Interface Replacements in a Nanobody Designed Against a Bacterial v-SNARE Domain Protein

The target is a bacterial vesicle transport v-SNARE N-terminal domain-containing protein.

Target sequence: MRTSGFTGIPGDNAMSIRTIAKDLYRLRREVEQLEKEIRTVPVEKQEEVKTRLRKQRAELERVQRMLDGAKEKPAYRIPR

Starting nanobody, numbered sequentially rather than by an antibody scheme: EVQLVESGGGLVQAGGSLRLSCVASGITYDKFAMAWYRQPPGNERDWVATIIGSRTSYADSVKGRFTVSRDNAKNTLYLQMNSLEPEDTATYYCWDLRKFIWGQGTLVTVSS

Predicted structure:
Amino acid sequence: MRTSGFTGIPGDNAMSIRTIAKDLYRLRREVEQLEKEIRTVPVEKQEEVKTRLRKQRAELERVQRMLDGAKEKPAYRIPR
Amino acid sequence: EVQLVESGGGLVQAGGSLRLSCVASGITYDKFAMAWYRQPPGNERDWVATIIGSRTSYADSVKGRFTVSRDNAKNTLYLQMNSLEPEDTATYYCWDLRKFIWGQGTLVTVSS
């Protein structure tokens, strides 16, 4: 029996458009909160907040690149 | 400047239908990456539907009842809402995924 090689609904390795949308919303809110937080935390906690901010900004950029790739995937087939 | 304007909301009886519109202006509008969110009274915004390129996805609570579409010639995103239930009462927002731009929203009230 031939196998499809894929076990179900895509999503874990290739972000689904549902996941992209929800992650962009979540990550943008988290980055904005961390940007606000860094202005108010004590100096001894600033490096921790900066590290979290750097991490979340990198993740946001990664998901934005996935959004761009998702817009480029063709839905049509070349006629034969 | 890019702005999003939602319209088409109103009062409708349970089981009814409404068609919401989201009109975008400005040259940075990304009509291929949009979403609908809704905010029930006193609650946070909830995801409803997403359209990226030709692909669509829906929240489980609206799947089969709501359909997102767009008219690229008019720079307009639509949300067709059928079989409306009182739980669908909310202010509905369109949202540009890339620009993180929200409109003012359009209120949908579903009476039982």

All structures and binding effects described here are computed predictions, and none is an experimental measurement.

1. The replacement R55G, in CDR2 of the nanobody, ranks worse than the starting design, which serves as the baseline. The original Arg55 rests against Ile17 of the target. With glycine in its place, the binding orientation cannot be modelled reliably, so the new contacts are unknown. Glycine has no side chain to cover Ile17 and also makes a loop more flexible, and either effect could contribute.

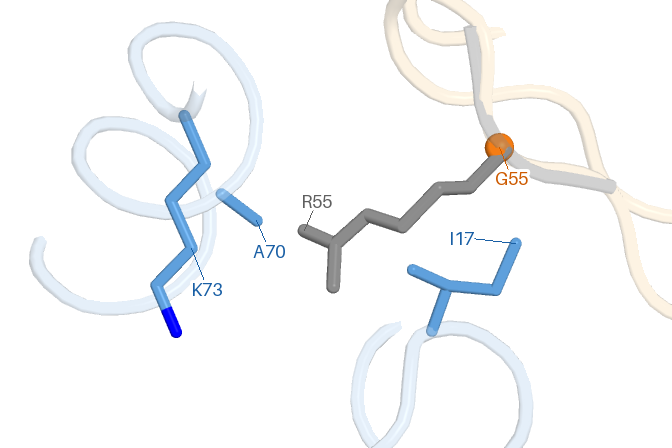
R55G near target Ile17, Ala70 and Lys73, with the variant laid onto the earlier pose, the old side chain in gray, the new residue in orange and target residues in blue. These views use one predicted model apiece and draw its polar contacts as dashes; the text counts only contacts that most of the models share.

2. R55Q leaves computed binding about level, and the baseline is unchanged. Like arginine, Gln55 lies against target Ile17, and it adds hydrogen bonds to the target backbone at Ala70 and Lys73, while the nanobody's Thr50 loses its contact with Ile17. Read alongside the glycine variant, this suggests that position 55 benefits from a side chain able to reach Ile17 but does not need a positive charge.

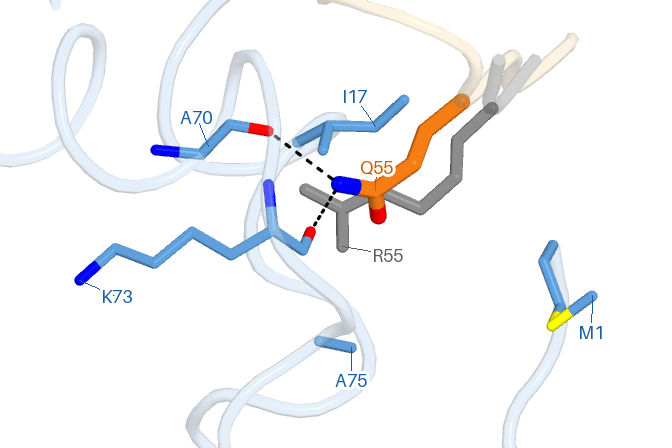
R55Q with target Ile17, Ala70, Lys73 and Ala75.

3. Together, the CDR3 replacements L97Y and R98L are predicted to weaken binding greatly, and neither is kept. In the baseline, Leu97 fits against a nonpolar patch formed by target Ala21, Leu24 and Leu67, and Arg98 makes a salt bridge with target Asp68. The variant has no dependable modelled placement. Tyrosine may be too bulky for the patch, and leucine cannot form the salt bridge, but the two effects cannot be separated.

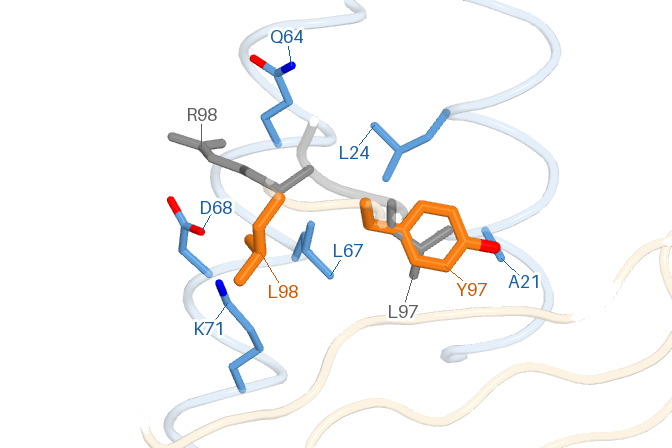
L97Y and R98L, laid onto the earlier pose, with target Ala21, Leu24, Leu67 and Asp68.

4. Combining D30N in CDR1 with F100E in CDR3 is expected to hurt, so the starting design remains the baseline. Asp30 only grazes target Lys71, whereas Phe100 lies against target Leu24 and Arg28. The variant's orientation is again uncertain. Glutamate could in principle pair with Arg28, but it is a poor partner for leucine, making lost nonpolar contact a plausible cause. The removal of a negative charge near Lys71 may also matter.

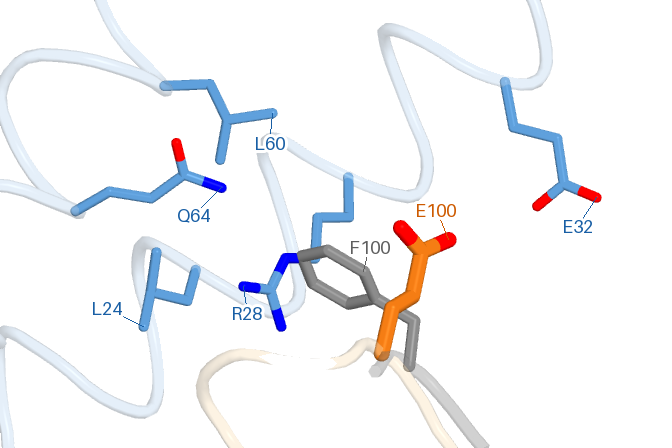
F100E with target Leu24, Arg28, Leu60 and Gln64.

5. With Y58E in CDR2, computed binding goes up, and this variant becomes the baseline. Tyr58 has only marginal contact with target Arg18, while Glu58 forms a hydrogen bond to that residue through its own backbone. Because the bond does not use the new side chain, the contacts explain the gain only in part. The replacement may let the backbone settle closer, or its negative charge may suit the basic surface around Arg18 from a distance.

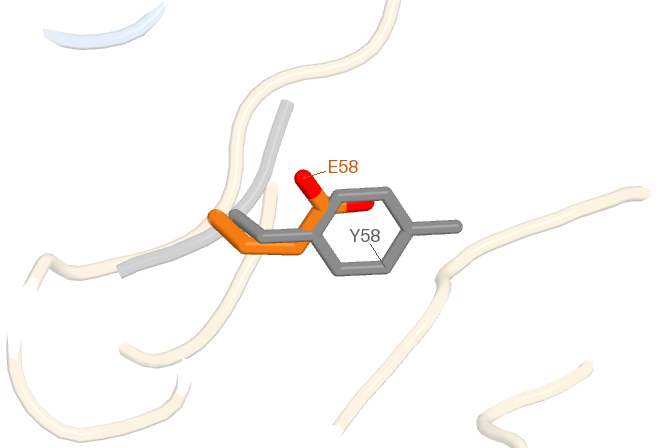
Y58E, with no target residue near enough to be drawn.

6. The modelled interaction gets weaker when T56V in CDR2 is paired with F100A, and both are discarded. Position 56 stays peripheral: threonine brushes target Ile17, and valine brushes Ile17 and Ala14. The change at position 100 is larger, since phenylalanine contacts target Leu24, Arg28 and Gln64, while alanine retains only Arg28. Uncovering Leu24 is the likelier cause and would fit the glutamate result, although neither variant tests position 100 alone.

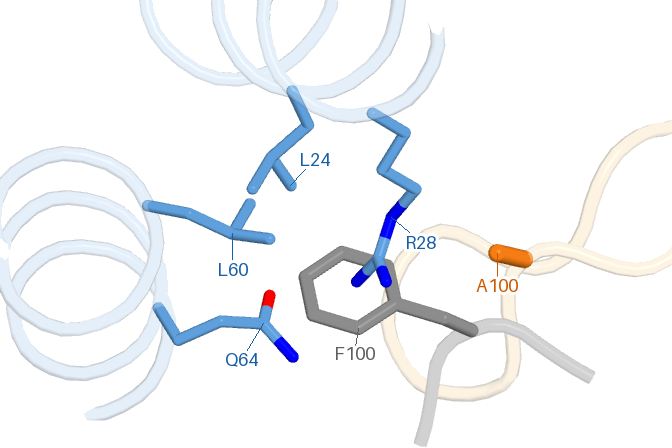
F100A with target Leu24, Arg28, Leu60 and Gln64.

7. The single CDR2 replacement T50Y ranks far worse than the baseline and is not retained. Thr50 sits against target Ala21, and the tyrosine variant cannot be placed on the target with confidence. The small side chain of alanine lets a binder approach the helix closely here. A large aromatic ring probably does not fit in that space and holds the two surfaces apart.

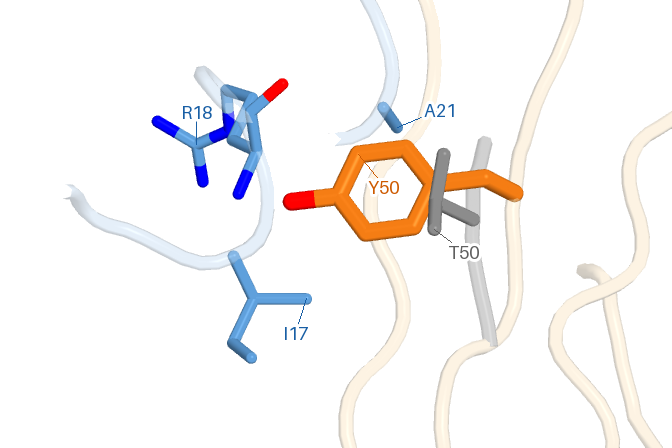
T50Y with target Ile17, Arg18 and Ala21.

8. S57D in CDR2 and F100M in CDR3 are jointly predicted to strengthen binding, and both join Y58E in the baseline. Ser57 contacts target Ile17 and hydrogen-bonds to Arg18, whereas Asp57 lies against both and forms a salt bridge with Arg18. Met100 preserves phenylalanine's contacts with target Leu24, Arg28 and Gln64. Elsewhere, the nanobody's Arg55 gains contact with target Lys71, and its Arg98 moves away from that like charge and makes a backbone hydrogen bond to Gln64. Less favorably, nanobody Lys63 comes close to the similarly charged Arg18. The salt bridge is an attractive explanation for the gain, but methionine may share the credit.

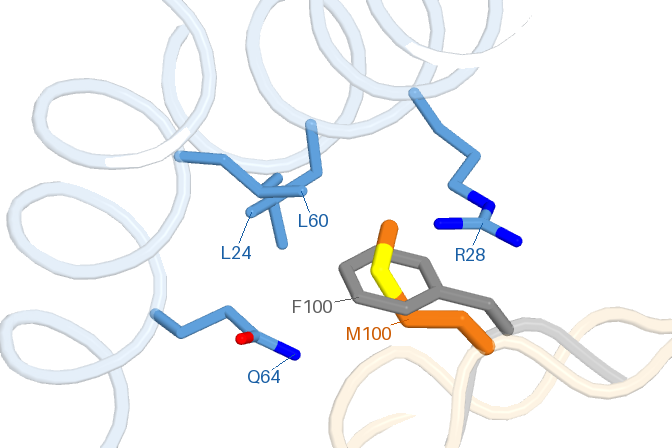
F100M with target Leu24, Arg28, Leu60 and Gln64.

9. The variant carrying R55Q and R98S ranks better and becomes the new baseline. Arg55 contacts target Ile17, Ala70 and Lys71 and hydrogen-bonds to the Ala70 backbone, while Gln55 keeps only the Ile17 contact. Arg98 has a salt bridge with target Asp68, contact with Leu67 and a backbone hydrogen bond to Gln64, all of which Ser98 exchanges for a hydrogen bond to Lys71. The nanobody's Ile52 also gains contact with target Ile20. So much is lost that direct contacts do not readily explain the result. Removing two positive charges may ease the approach to a surface rich in lysine and arginine. R55Q alone made little difference earlier, which points toward R98S, but that comparison used a different baseline.

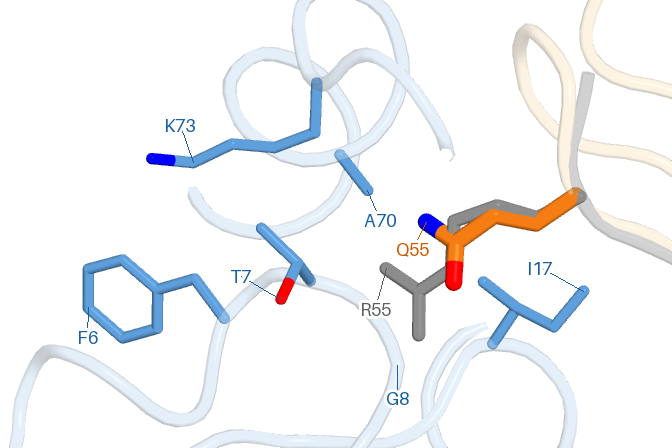
R55Q, with the old nanobody laid onto the new pose, near target Phe6, Ile17, Ala70 and Lys73.

10. Computed binding goes down with D57K and S98D, leaving the baseline as it is. Lys57 still touches target Ile17 but loses aspartate's contact and salt bridge with Arg18. The nanobody's Glu58 also loses its backbone hydrogen bond to Arg18, and Lys63 is no longer near that residue. Asp98 turns serine's hydrogen bond with target Lys71 into a salt bridge, at the price of lying near the negative Asp68, and Gln55 gains a hydrogen bond to the target's Ala70 backbone. The disruption around Arg18 seems the larger liability, although repulsion from Asp68 may add to it.

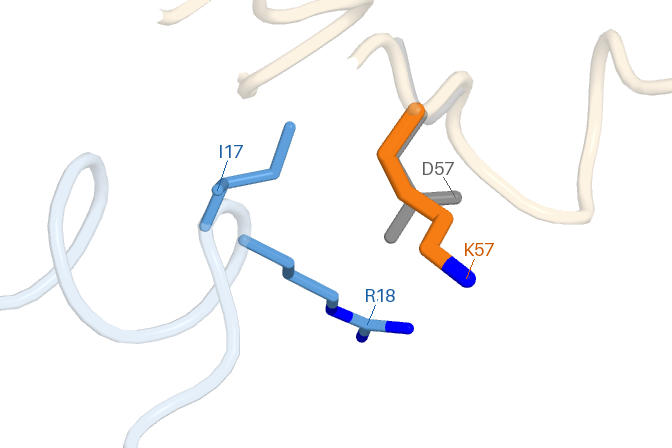
D57K with target Ile17 and Arg18.

11. G53A, in CDR2, ranks about the same as the baseline and is not adopted. Gly53 scarcely reaches target Lys71, and the added methyl group of alanine makes a fuller contact with it. There appears to be room for a small side chain, but touching a long, flexible lysine brings no clear predicted benefit.

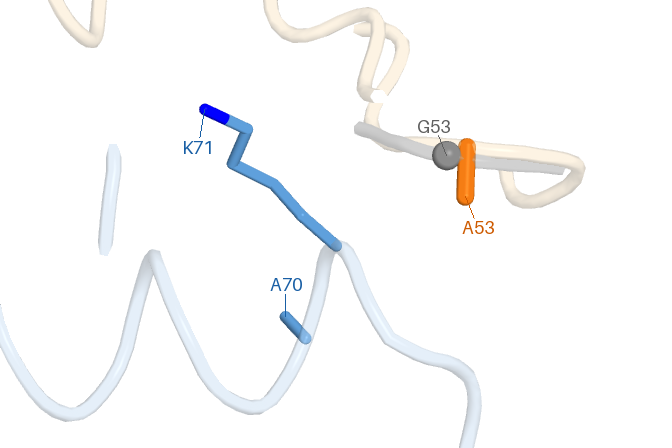
G53A with target Ala70 and Lys71.

12. G53N likewise leaves the modelled interaction essentially unchanged, so glycine stays. Asn53 extends toward target Lys71, Lys73 and Ala75, where the helix gives way to a loop, but only skims them and forms no hydrogen bond with them. The two results suggest that position 53 lies at a tolerant edge of the interface.

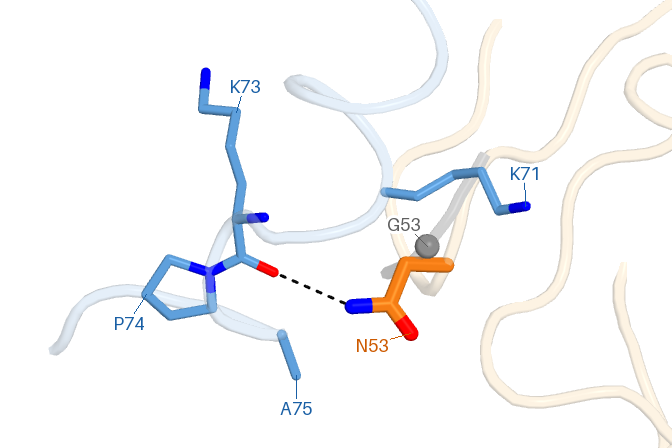
G53N with target Lys71, Lys73, Pro74 and Ala75.

13. On its own, D57R is predicted to weaken binding, and Asp57 is retained. Arginine still lies against target Ile17 and Arg18, but it cannot form the salt bridge. As in the lysine variant, Glu58 loses its backbone hydrogen bond to Arg18, and nanobody Lys63 is no longer close to it. This variant isolates position 57 and supports the inference that a positive charge there disturbs the arrangement around Arg18, even when surface contact is preserved.

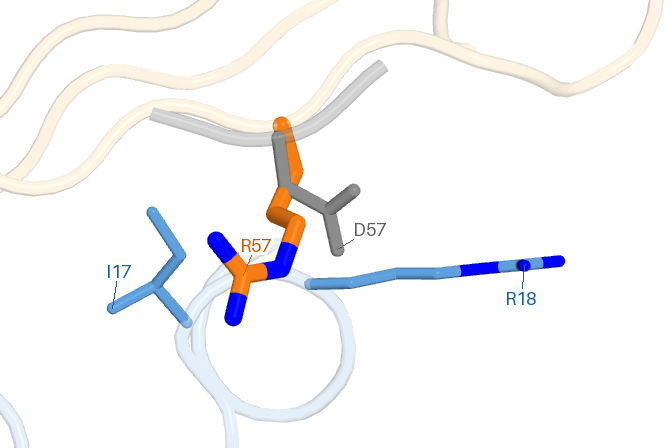
D57R with target Ile17 and Arg18.

14. The CDR2 pair T50L and D57E ranks worse and is set aside. Locally, little changes: Leu50 contacts target Ile17 and Ala21 as threonine does, and Glu57 keeps aspartate's contacts, including the Arg18 salt bridge. The nanobody's Ser54 even gains a hydrogen bond to the target backbone at Lys73. The losses are in the framework, where Tyr37 gives up a hydrogen bond to the target's Ala21 backbone and Trp47 loses contact with target Lys22. Both new side chains are longer and may nudge the framework away from the helix. Crowding at position 50 would agree with the tyrosine result, but either replacement could be responsible.

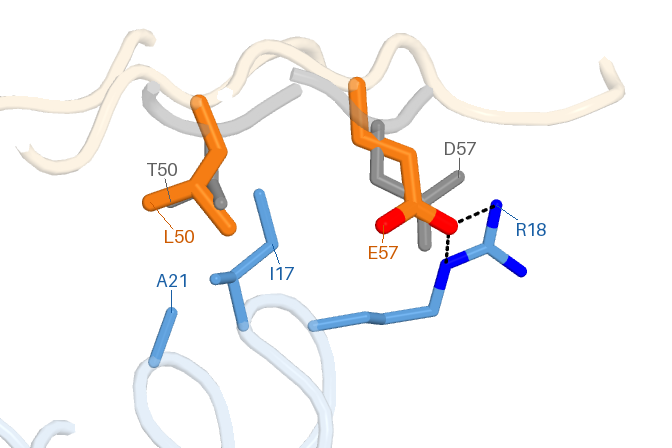
T50L and D57E with target Ile17, Arg18 and Ala21.

15. A33V in CDR1, combined with T56W, is expected to hurt, and the baseline stands. Val33 touches the same target residues as alanine, Leu67 and Lys71, and Trp56 remains as marginal to Ile17 as threonine. The contacts therefore do not explain the decline. Valine may crowd a snug site, or tryptophan may leave a large nonpolar surface without a partner.

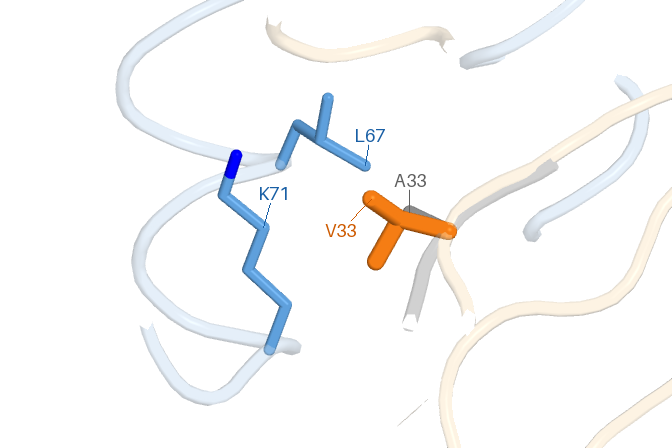
A33V, with the old nanobody laid onto the new pose, beside target Leu67 and Lys71.

16. The modelled interaction gets much weaker with L97T and S98V, and neither is carried forward. Leu97 spans target Ala21, Leu24 and Leu67, whereas the shorter, more polar threonine reaches only Leu24. Val98 cannot make serine's hydrogen bond to target Lys71 and only grazes Lys71 and Leu67. The nanobody's Met100 also loses contact with Leu24, while Gln55 gains a hydrogen bond to the target's Ala70 backbone. Both variants that replace Leu97 fare very poorly, suggesting that leucine closely matches this patch, although each also puts a nonpolar residue at position 98.

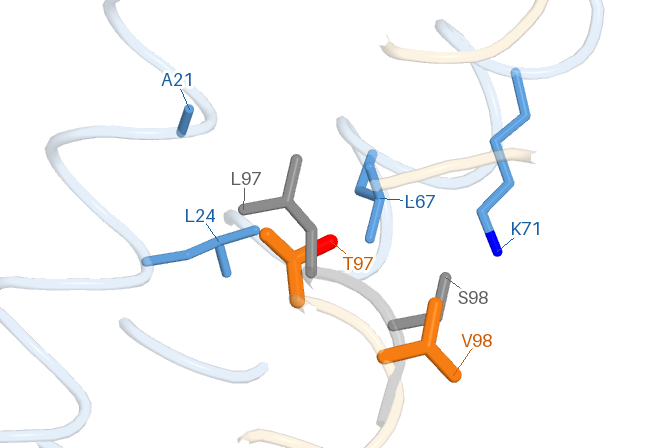
L97T and S98V with target Ala21, Leu24, Leu67 and Lys71.

The best design overall is variant 9, which carries R55Q, S57D, Y58E, R98S and F100M. It ranks far better than the starting nanobody, and its interface is predicted with confidence.

Final sequence: EVQLVESGGGLVQAGGSLRLSCVASGITYDKFAMAWYRQPPGNERDWVATIIGSQTDEADSVKGRFTVSRDNAKNTLYLQMNSLEPEDTATYYCWDLSKMIWGQGTLVTVSS

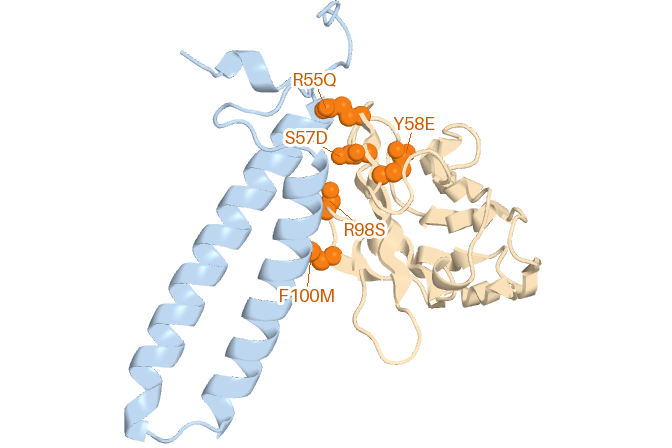
The final complex, with the target in pale blue, the nanobody in pale orange and the side chains that differ from the start as orange spheres.

The predictions favor a binder that fits closely over the nonpolar surface of the target's helices. Nanobody Leu97 covers target Ala21, Leu24 and Leu67, and Ile52 covers Ile17, Ile20, Leu67, Ala70 and Lys71. Trp95, Tyr37 and Trp102 meet target Tyr25, and Trp47 lies against Arg18 and Lys22. Ile52 and these aromatic residues are never varied, so their importance is inferred from contacts alone. Position 100 appears to need a sizeable nonpolar side chain, such as methionine or phenylalanine, against target Leu24, while compact residues seem to suit positions 50 and 33.

Around this core, the predictions favor acidic or neutral polar partners for the target's basic residues. Asp57 and Asp60 form salt bridges with target Arg18, and Glu58 adds a backbone hydrogen bond. Ser98 hydrogen-bonds to target Lys71, glutamine suffices at position 55 beside Ile17, and Lys31 pairs with the acidic target Glu72. The clearest features to avoid are a positive charge at position 57, a bulky ring at position 50 and glycine at position 55. The paired replacements also caution against disturbing Leu97 or placing alanine or glutamate at position 100, and the small additions tried at position 53 offer no clear predicted gain.